The target was the abasic site processing protein from Paenibacillus.

Target sequence: MCQSISIVAETAELTEKFQINQVLSYSSNRHERNTTESISVIIEEKNNRTLDDYRWGLVPFWAKDSVHMDSSELLQKPIFDRIVKKQRCIIPCSGFYLSRTEGKLTHRVKISMRSGTFAIAGLYDVFKPASGEEVRTCTMLMTAPNLMVAPYETRMPAILEPEDIDDWLKRDSRFPFELKAMLRPMDAMRMIAIPISTTRGDRVEFEAPRPKWI

Starting minibinder sequence: SADELIERAEALIKKARDPGISPLDRWFTIVALGNTLALLQDAMGEKHKAKFEELMRQYAEVVEDRRK

The two are predicted to dock like this:
């Protein structure tokens, strides 16, 4: 089940690649981030792109599991049309992690793009409780799995083409049909799967070396 | 080339089906097969489509664990 991502790019790389105007918060993470943690997102408001950390998982209470949303459900439910039109974000990513259990073994794999840092399509929401601080939240949009992901999950992150990022971030820039076309499964040939670990209960049978940082 | 990728995929399937393969080596083989088929899907032409579909069926079979 896809419950974690990693982002290891330096701020300067992200700023250049995604044309970020302002960095409010960002932590380069050499290890995976889990769904109980914040993740870095990029939003555009009034022609200004901001990199900041958002809670992974939409709030309000009615969302039982708002960490992942199927793109097909969002476009079919009118209650979400406004959010899709006005509150789009991207989640910069170096890789996402999948696992598969086979007998007593649990295998973990990292899926990444051969081209390097990529953008996962997301939505955000800002919740203001009556007596508390503003909570900034995001969700990862999911799409049908490609052949590389299908052995692990029935869904995969919706990875954006670089050419679609500007239109994805602009409010009211496209019809809902055009936005859905941006959420197609990424071609598997552009991706690579690398074994990360295999465990038997608490015992490690295999673990890939951690890459060095510069 | 598509022909080279087909040969590689067939070799990986044969290796994954070897009764003596360790579970860890089998897993590494399945991951390599997925990477190979992803490249084949892009490189193939119309004449390779039937072969690709057969390789995809065999991939699904080796991914399922039937040694219980």
């Amino acid at each position: 089940m896809c419950q974690s991502i990693s982002i290891v790019a330096e701020t300067a790389e992200l700023t250049e690649k995604f044309q970020i105007n302002q960095v409010l918060s960002y932590s380069s993470n050499r290890h995976e981030r889990n769904t109980t943690e914040s993740i870095s997102v990029i939003i555009e408001e009034k022609n200004n792109r901001t990199l900041d950390d958002y809670r992974w998982g939409l709030v309000p209470f009615w969302a039982k599991d708002s960490v992942h949303m199927d793109s097909s459900e969002l476009l079919q439910k009118p209650i979400f049309d406004r959010i899709v039109k006005k509150q789009r974000c991207i989640i910069p990513c170096s890789g996402f992690y999948l696992s598969r259990t086979e007998g007593k073994l649990t295998h973990r794999v990292k899926i990444s793009m051969r081209s390097g840092t990529f953008a996962i399509a997301g939505l955000y929401d800002v919740f203001k409780p009556a007596s508390g601080e503003e909570v900034r939240t995001c969700t990862m949009l999911m799409t049908a799995p490609n052949l590389m992901v299908a052995p692990y999950e029935t869904r995969m992150p919706a990875i954006l083409e670089p050419e679609d990022i500007d239109d994805w971030l602009k409010r009211d820039s496209r019809f809902p049909f055009e936005l859905k076309a941006m959420l197609r499964p990424m071609d598997a040939m552009r991706m690579i799967a690398i074994p990360i670990s295999t465990t038997r209960g608490d015992r490690v049978e295999f673990e890939a070396p951690r890459p060095k940082w510069i | 080339s598509a022909d080279e990728l087909i040969e590689r995929a067939e070799a990986l399937i044969k290796k994954a089906r070897d009764p003596g393969i360790s579970p860890l080596d089998r897993w590494f083989t399945i991951v390599a097969l997925g990477n190979t088929l992803a490249l084949l899907q892009d490189a193939m032409g119309e004449k390779h489509k039937a072969k690709f579909e057969e390789l995809m069926r065999q991939y699904a079979e080796v991914v399922e664990d039937r040694r219980k």

All structures and binding outcomes described here were computed, not measured.

## Variant 1: positions 28 and 37

Two substitutions were made in binder helix 2: phenylalanine 28 to tryptophan and leucine 37 to tryptophan. Phe28 had rested against target Pro195 and Phe206, while Leu37 only grazed target Leu147. The pair was predicted to be severely damaging, and the starting design remained the parent. The variant could not be placed reliably on the target. One or both indole rings may have been too bulky to fit.

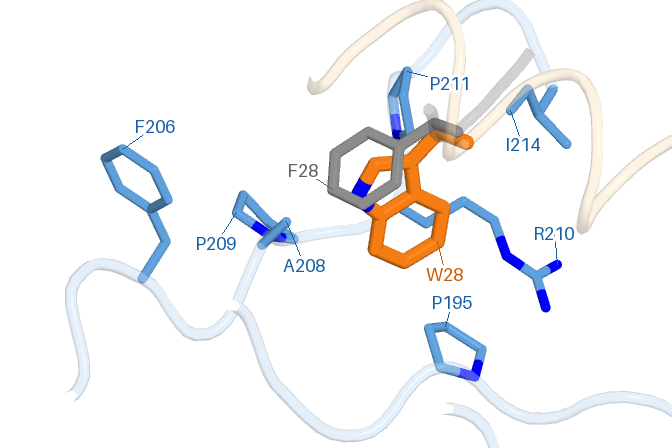
Phenylalanine 28 to tryptophan near target Pro195 and Phe206, with the old side chain in gray, the new one in orange and target residues in blue. Dashes in these pictures mark polar contacts in a single prediction; the text counts only contacts that most of the models share.

## Variant 2: positions 26 and 59

Arginine 26 to glutamine, in helix 2, was combined with tyrosine 59 to methionine, in helix 3. Arg26 had formed a salt bridge with target Glu102, and Tyr59 had lain against target Pro151 and hydrogen-bonded to the backbone of target Leu147. The variant was a poorer predicted binder and was set aside. Neither new residue held a lasting contact, and binder Pro23 left target Leu105. Either lost polar interaction could have contributed.

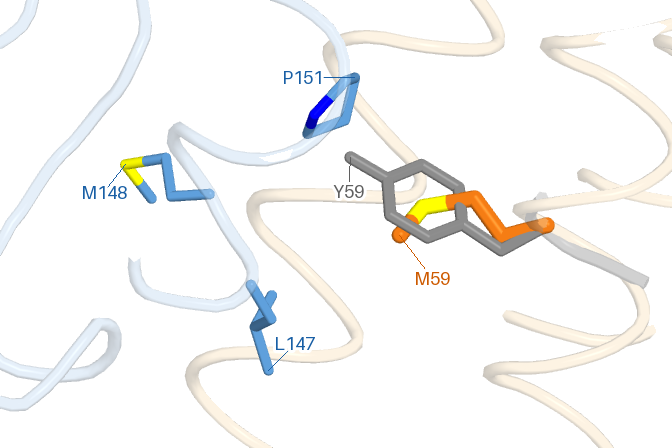
Tyrosine 59 to methionine beside target Leu147, Met148 and Pro151.

## Variant 3: positions 27 and 59

This variant changed tryptophan 27 to arginine and tyrosine 59 to glutamine. Trp27, in helix 2, had packed among target Arg100, His107 and Tyr152, and Tyr59 had engaged target Leu147 and Pro151. Binding was predicted to weaken greatly, so the parent was kept. Arg27 touched target His107 and paired with Glu102, but also sat near the positive charge of target Arg100. Gln59 only brushed the tyrosine's partners. Repulsion and lost aromatic packing probably outweighed the new salt bridge.

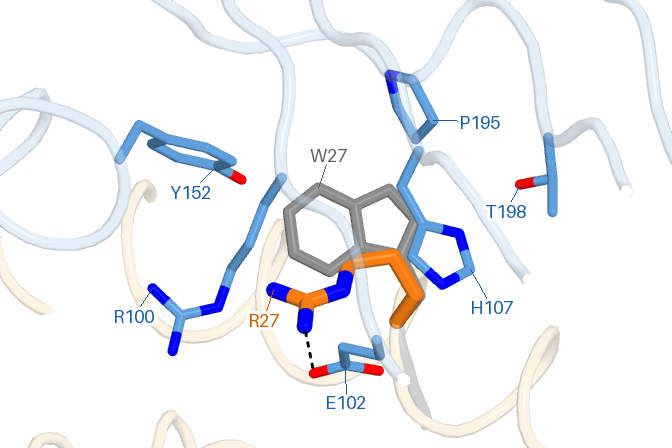
Tryptophan 27 to arginine among target Arg100, Glu102, His107 and Tyr152.

## Variant 4: position 31

A single substitution, valine 31 to alanine, shortened a helix 2 side chain that had contacted target Ala193 and Pro195. It was predicted to be highly damaging and was not retained. Ala31 reached only Pro195, although binder Trp27 gained hydrogen bonds to target Glu102 and His107. The valine's two methyl groups likely filled a nonpolar space that alanine left open.

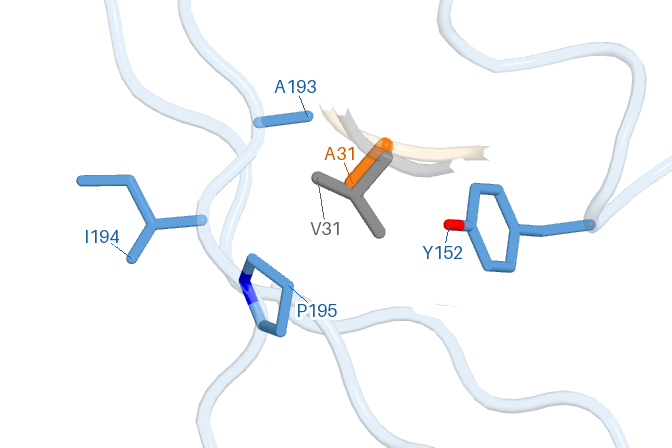
Valine 31 to alanine facing target Tyr152, Ala193, Ile194 and Pro195.

## Variant 5: positions 27 and 35

Tryptophan 27 to histidine was paired with asparagine 35 to tryptophan, both in helix 2. Trp27 had contacted target Arg100, His107 and Tyr152, while Asn35 had touched target Ala193 and hydrogen-bonded to its backbone. The result was a far poorer predicted binder, leaving the parent unchanged. No dependable binding arrangement emerged. Plausibly, histidine offered too little surface, or tryptophan crowded a site suited to a small amide.

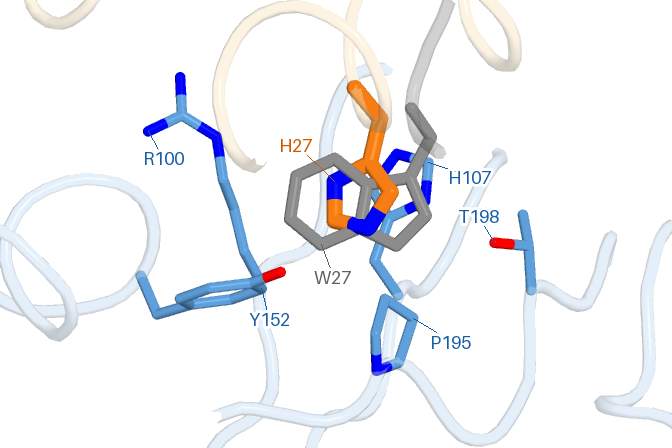
Tryptophan 27 to histidine near target Arg100, His107 and Tyr152.

## Variant 6: position 41

Glutamine 41 to arginine altered a helix 2 residue that had made only glancing contact with target Leu147 and Ala188. The substitution was predicted to be advantageous, and this variant became the parent. Arg41 lay against target Met189 and formed a salt bridge with target Asp187.

The binder also shifted. Its Trp27 gained a hydrogen bond to target Tyr152 and contact with Pro195, and its Leu37 reached target Met189. In exchange, binder Pro23, Leu24 and Arg26 lost their respective contacts with target Leu105, Phe206 and Glu102. The benefit may have come from packing around Met189 and the new seating, so it could not be assigned to the salt bridge itself.

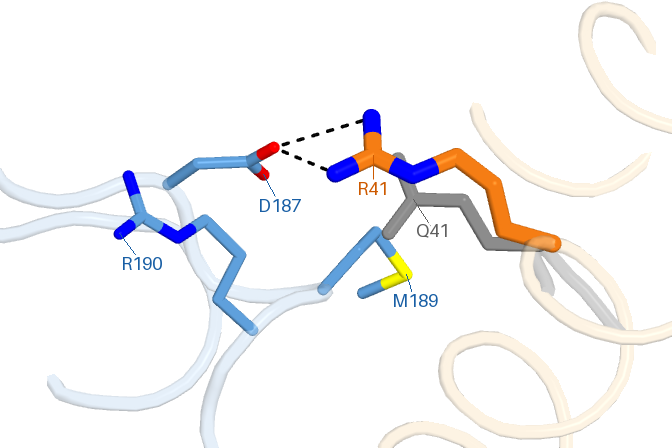
Glutamine 41 to arginine near target Asp187, Met189 and Arg190, with the old binder superimposed on the new pose.

## Variant 7: positions 42 and 59

The substitutions were aspartate 42 to glutamine, in helix 2, and tyrosine 59 to leucine. In the new parent, Asp42 formed a salt bridge with target Arg114, and Tyr59 leaned on target Leu147. Together they were predicted to weaken binding sharply, and neither was kept. Gln42 touched target Met189, while Leu59 found no stable partner. The binder moved again, recovering some starting contacts but losing those that its Trp27 and Leu37 had just gained. Removing the charge pair and the aromatic ring may have undermined the parent's orientation.

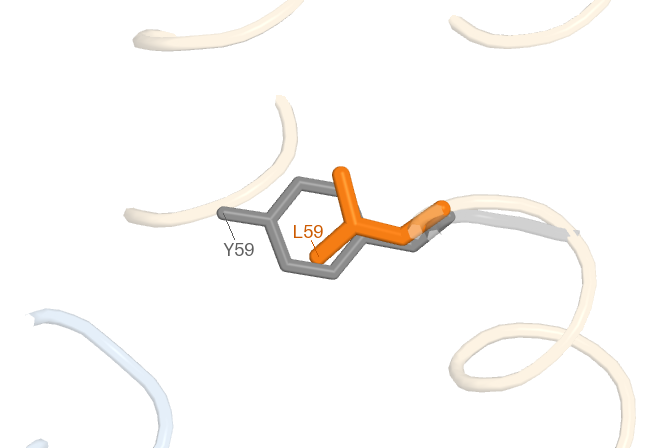
Tyrosine 59 to leucine, with the old binder superimposed on the new pose and no target residue near enough to draw.

## Variant 8: positions 35 and 37

Asparagine 35 to methionine accompanied leucine 37 to phenylalanine. Asn35 had hydrogen-bonded to the backbone of target Ala193, and Leu37 had contacted target Met189. Predicted binding was much weaker, and the variant was dropped. Its modelled position was too uncertain to assign contacts. A methionine side chain cannot donate the amide's hydrogen bond, which offered one explanation, but crowding by phenylalanine was also possible.

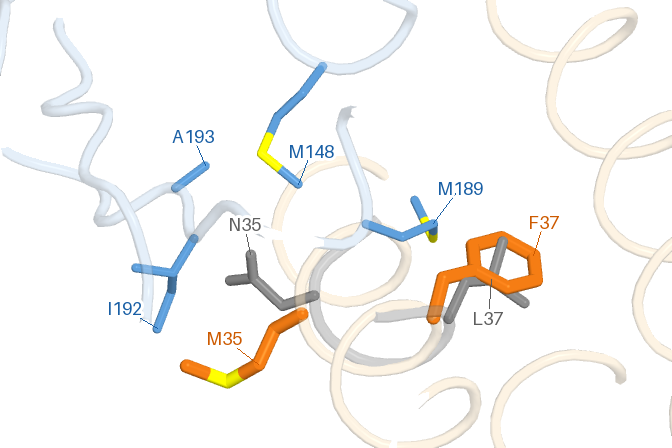
Asparagine 35 to methionine and leucine 37 to phenylalanine, overlaid on the parent's pose near target Met148, Met189, Ile192 and Ala193.

## Variant 9: positions 27 and 34

Helix 2 received tryptophan 27 to phenylalanine and glycine 34 to alanine. Trp27 had packed against target His107, Arg108, Tyr152 and Pro195 and hydrogen-bonded to Tyr152, whereas Gly34 scarcely reached target Met148 and Met189. The combination was predicted to be damaging and was not carried forward. Phe27 kept most of the packing but lacked the hydrogen bond, and Ala34 only skimmed the surface. Binder Pro23 and Tyr59 regained earlier interactions, but contacts with target Arg114 and Met189 were lost. Those losses, or the missing indole, may have explained the decline.

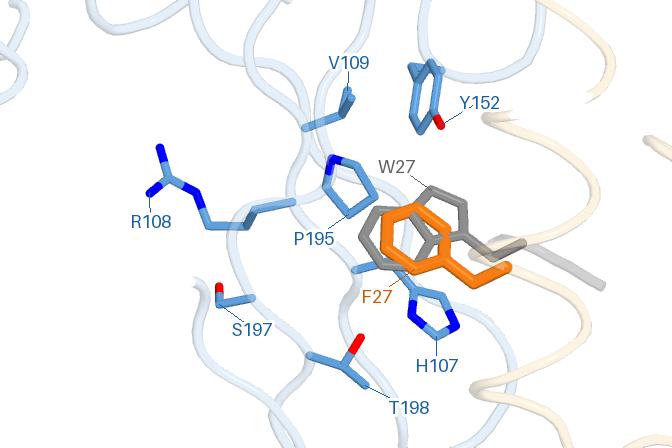
Tryptophan 27 to phenylalanine among target His107, Arg108, Tyr152 and Pro195.

## Variant 10: positions 28 and 34

Phenylalanine 28 to leucine was combined with glycine 34 to isoleucine. Phe28 had rested on target Pro195 and Phe206, and Gly34 had made marginal contact with target Met148 and Met189. The pair was predicted to strengthen binding, and both substitutions joined Arg41 in the parent.

Leu28 preserved the phenylalanine's contacts, and Ile34 packed against both methionines. Binder Leu24 regained target Phe206 and binder Tyr59 its hydrogen bond to target Leu147, while binder Leu37, Ala38 and Ala60 lost interactions. Filling the nonpolar space beside the methionines was a plausible benefit, although neither substitution was tested alone.

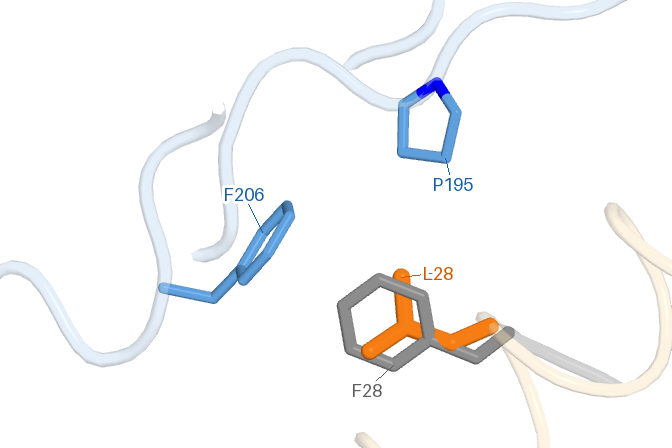
Phenylalanine 28 to leucine beside target Pro195 and Phe206.

## Variant 11: position 7

Glutamate 7 to alanine removed a charge from helix 1, at a position with no persistent target contact. The substitution was predicted to be tolerated, with binding essentially unchanged, and the parent stayed as it was. Ala7 did not engage the target either, which probably explained the neutral result.

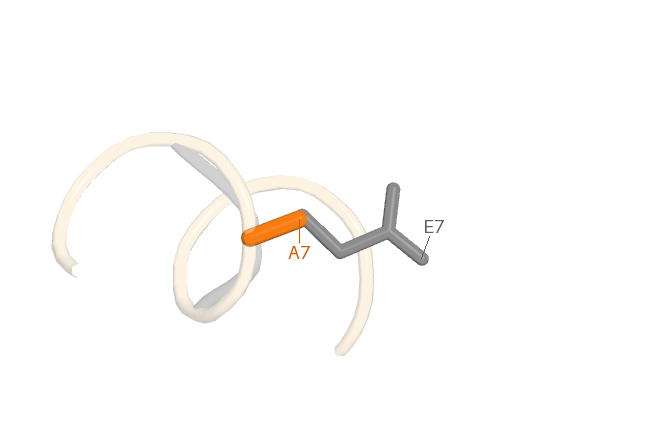
Glutamate 7 to alanine, with no target residue close enough to show.

## Variant 12: positions 35 and 42

This variant carried asparagine 35 to glutamate and aspartate 42 to asparagine. Asn35 had bonded to the backbone of target Ala193, and Asp42 had paired with target Arg114. It was a much poorer predicted binder and was discarded. Glu35 took over the salt bridge to Arg114, the backbone bond disappeared, and Asn42 had no consistent partner. A relocated charge pair apparently could not replace the original arrangement, perhaps because glutamate cannot donate a hydrogen bond as asparagine does.

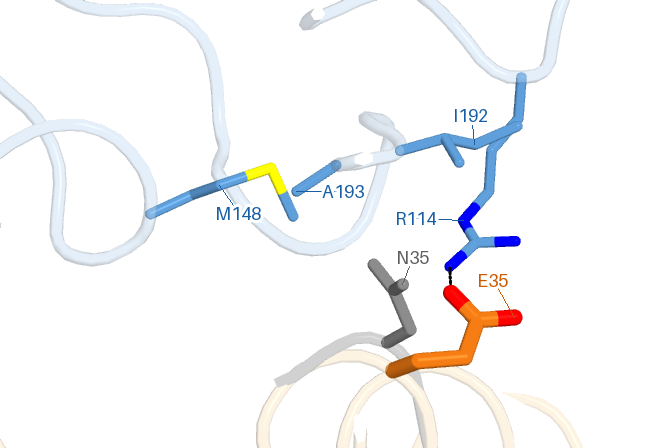
Asparagine 35 to glutamate near target Arg114, Met148, Ile192 and Ala193.

## Variant 13: positions 34 and 59

Isoleucine 34 to valine was tested with tyrosine 59 to asparagine. Ile34 had contacted target Met148 and Met189, and Tyr59 had both packed against and hydrogen-bonded to target Leu147. A large loss of binding was predicted, so the parent was retained. Val34 touched target Leu147 and Met148 but not Met189, and Asn59 was disengaged. Binder Met56 gained target Leu147, while binder Asp42 and Phe52 lost target Arg114 and Met189, respectively. The smaller side chains likely covered this nonpolar patch less completely.

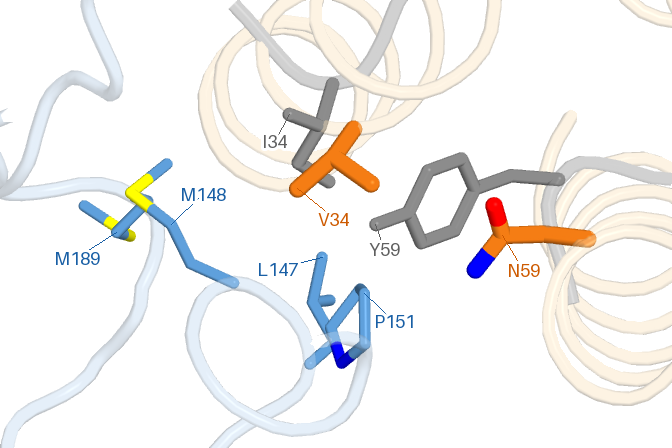
Isoleucine 34 to valine and tyrosine 59 to asparagine near target Leu147, Met148, Pro151 and Met189.

## Variant 14: positions 59 and 66

Helix 3 received tyrosine 59 to arginine and arginine 66 to asparagine. Tyr59 had engaged target Leu147 and its backbone, while Arg66 lay against the similarly charged target Arg100. The substitutions were predicted to be strongly damaging and were not adopted. No trustworthy model of the complex resulted. Any relief of repulsion at position 66 may have been outweighed by replacing an aromatic ring with a charge beside nonpolar target residues.

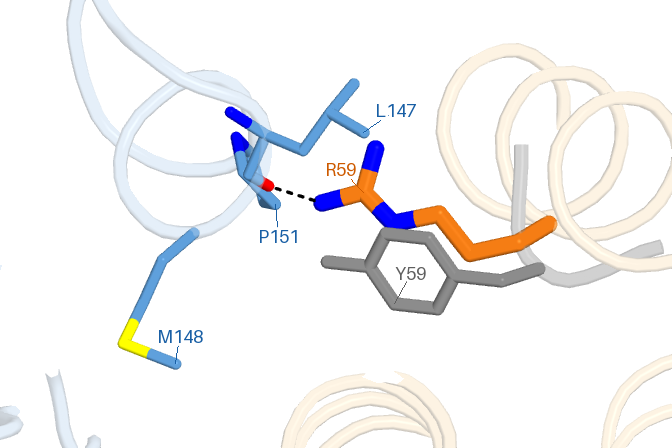
Tyrosine 59 to arginine beside target Leu147, Met148 and Pro151.

## Variant 15: positions 37 and 52

Leucine 37 to proline, in helix 2, was paired with phenylalanine 52 to leucine, in helix 3. Leu37 had lightly touched target Met189, and Phe52 had packed against it. Predicted binding fell steeply, and the parent was kept. Both new residues contacted Met189, although binder Ile34 no longer did, and binder Met56 reached target Leu147. These contacts did not explain so large an effect. Proline, which lacks a backbone amide hydrogen, may have strained helix 2.

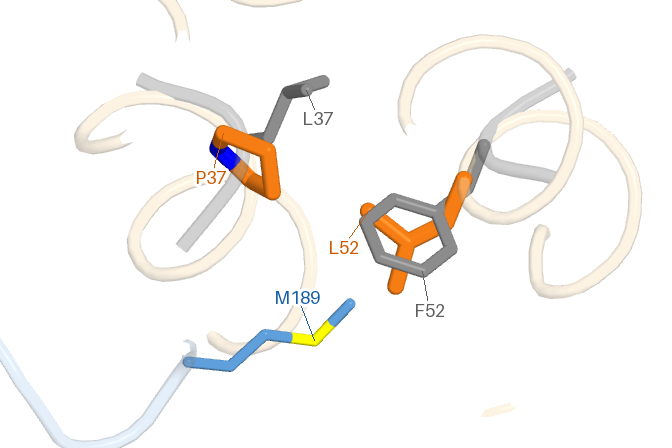
Phenylalanine 52 to leucine and leucine 37 to proline around target Met189.

## Variant 16: position 41

Arginine 41 to asparagine replaced the residue that had paired with target Asp187 and rested on target Met189. The substitution was predicted to be tolerated, with no clear gain or loss, and the parent kept Arg41. Asn41 maintained contact with Met189 without the salt bridge, while binder Ile34 lost that methionine. In this background, neither the charge pair nor that Ile34 contact appeared essential.

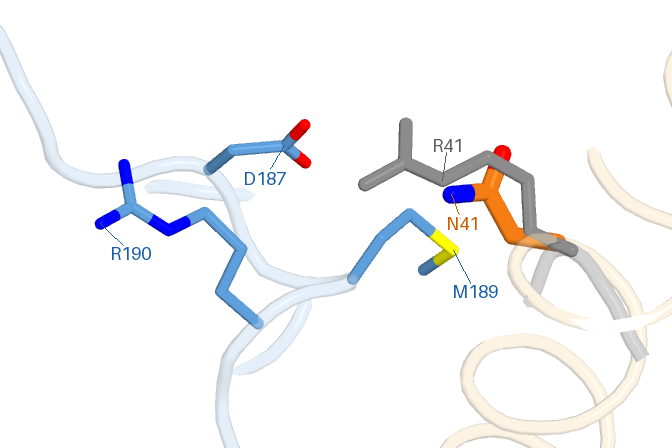
Arginine 41 to asparagine near target Asp187, Met189 and Arg190.

## Overall result and target preferences

Variant 10 was the best design and a far better predicted binder than the start. It carried phenylalanine 28 to leucine, glycine 34 to isoleucine and glutamine 41 to arginine.

Final sequence: SADELIERAEALIKKARDPGISPLDRWLTIVALINTLALLRDAMGEKHKAKFEELMRQYAEVVEDRRK

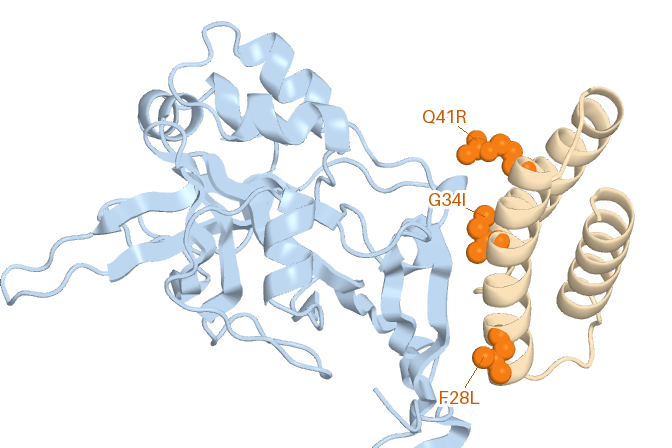
The whole final complex, with the target in pale blue, the binder in pale orange and side chains that differ from the start as orange spheres.

The predictions favored a largely nonpolar face on binder helix 2. Val31, against target Ala193 and Pro195, had the clearest support, since shortening it alone was very costly. Around it, the preferred design placed Leu24 and Leu28 against target Phe206, Trp27 between target His107, Tyr152 and Pro195, and Ile34 against target Met148 and Met189. At binder position 41, contact with Met189 seemed more relevant than positive charge.

The favored polar interactions joined binder Asn35 and Tyr59 to the backbones of target Ala193 and Leu147, respectively, and binder Asp42 to target Arg114. These positions appeared to call for a small amide, a hydrogen-bonding aromatic ring and an acid, although each was changed only alongside another residue. With the same caveat, the predictions favored avoiding replacements for Trp27, especially a positive charge near target Arg100, as well as tryptophan at binder positions 28 and 35, and large aromatics or proline at position 37.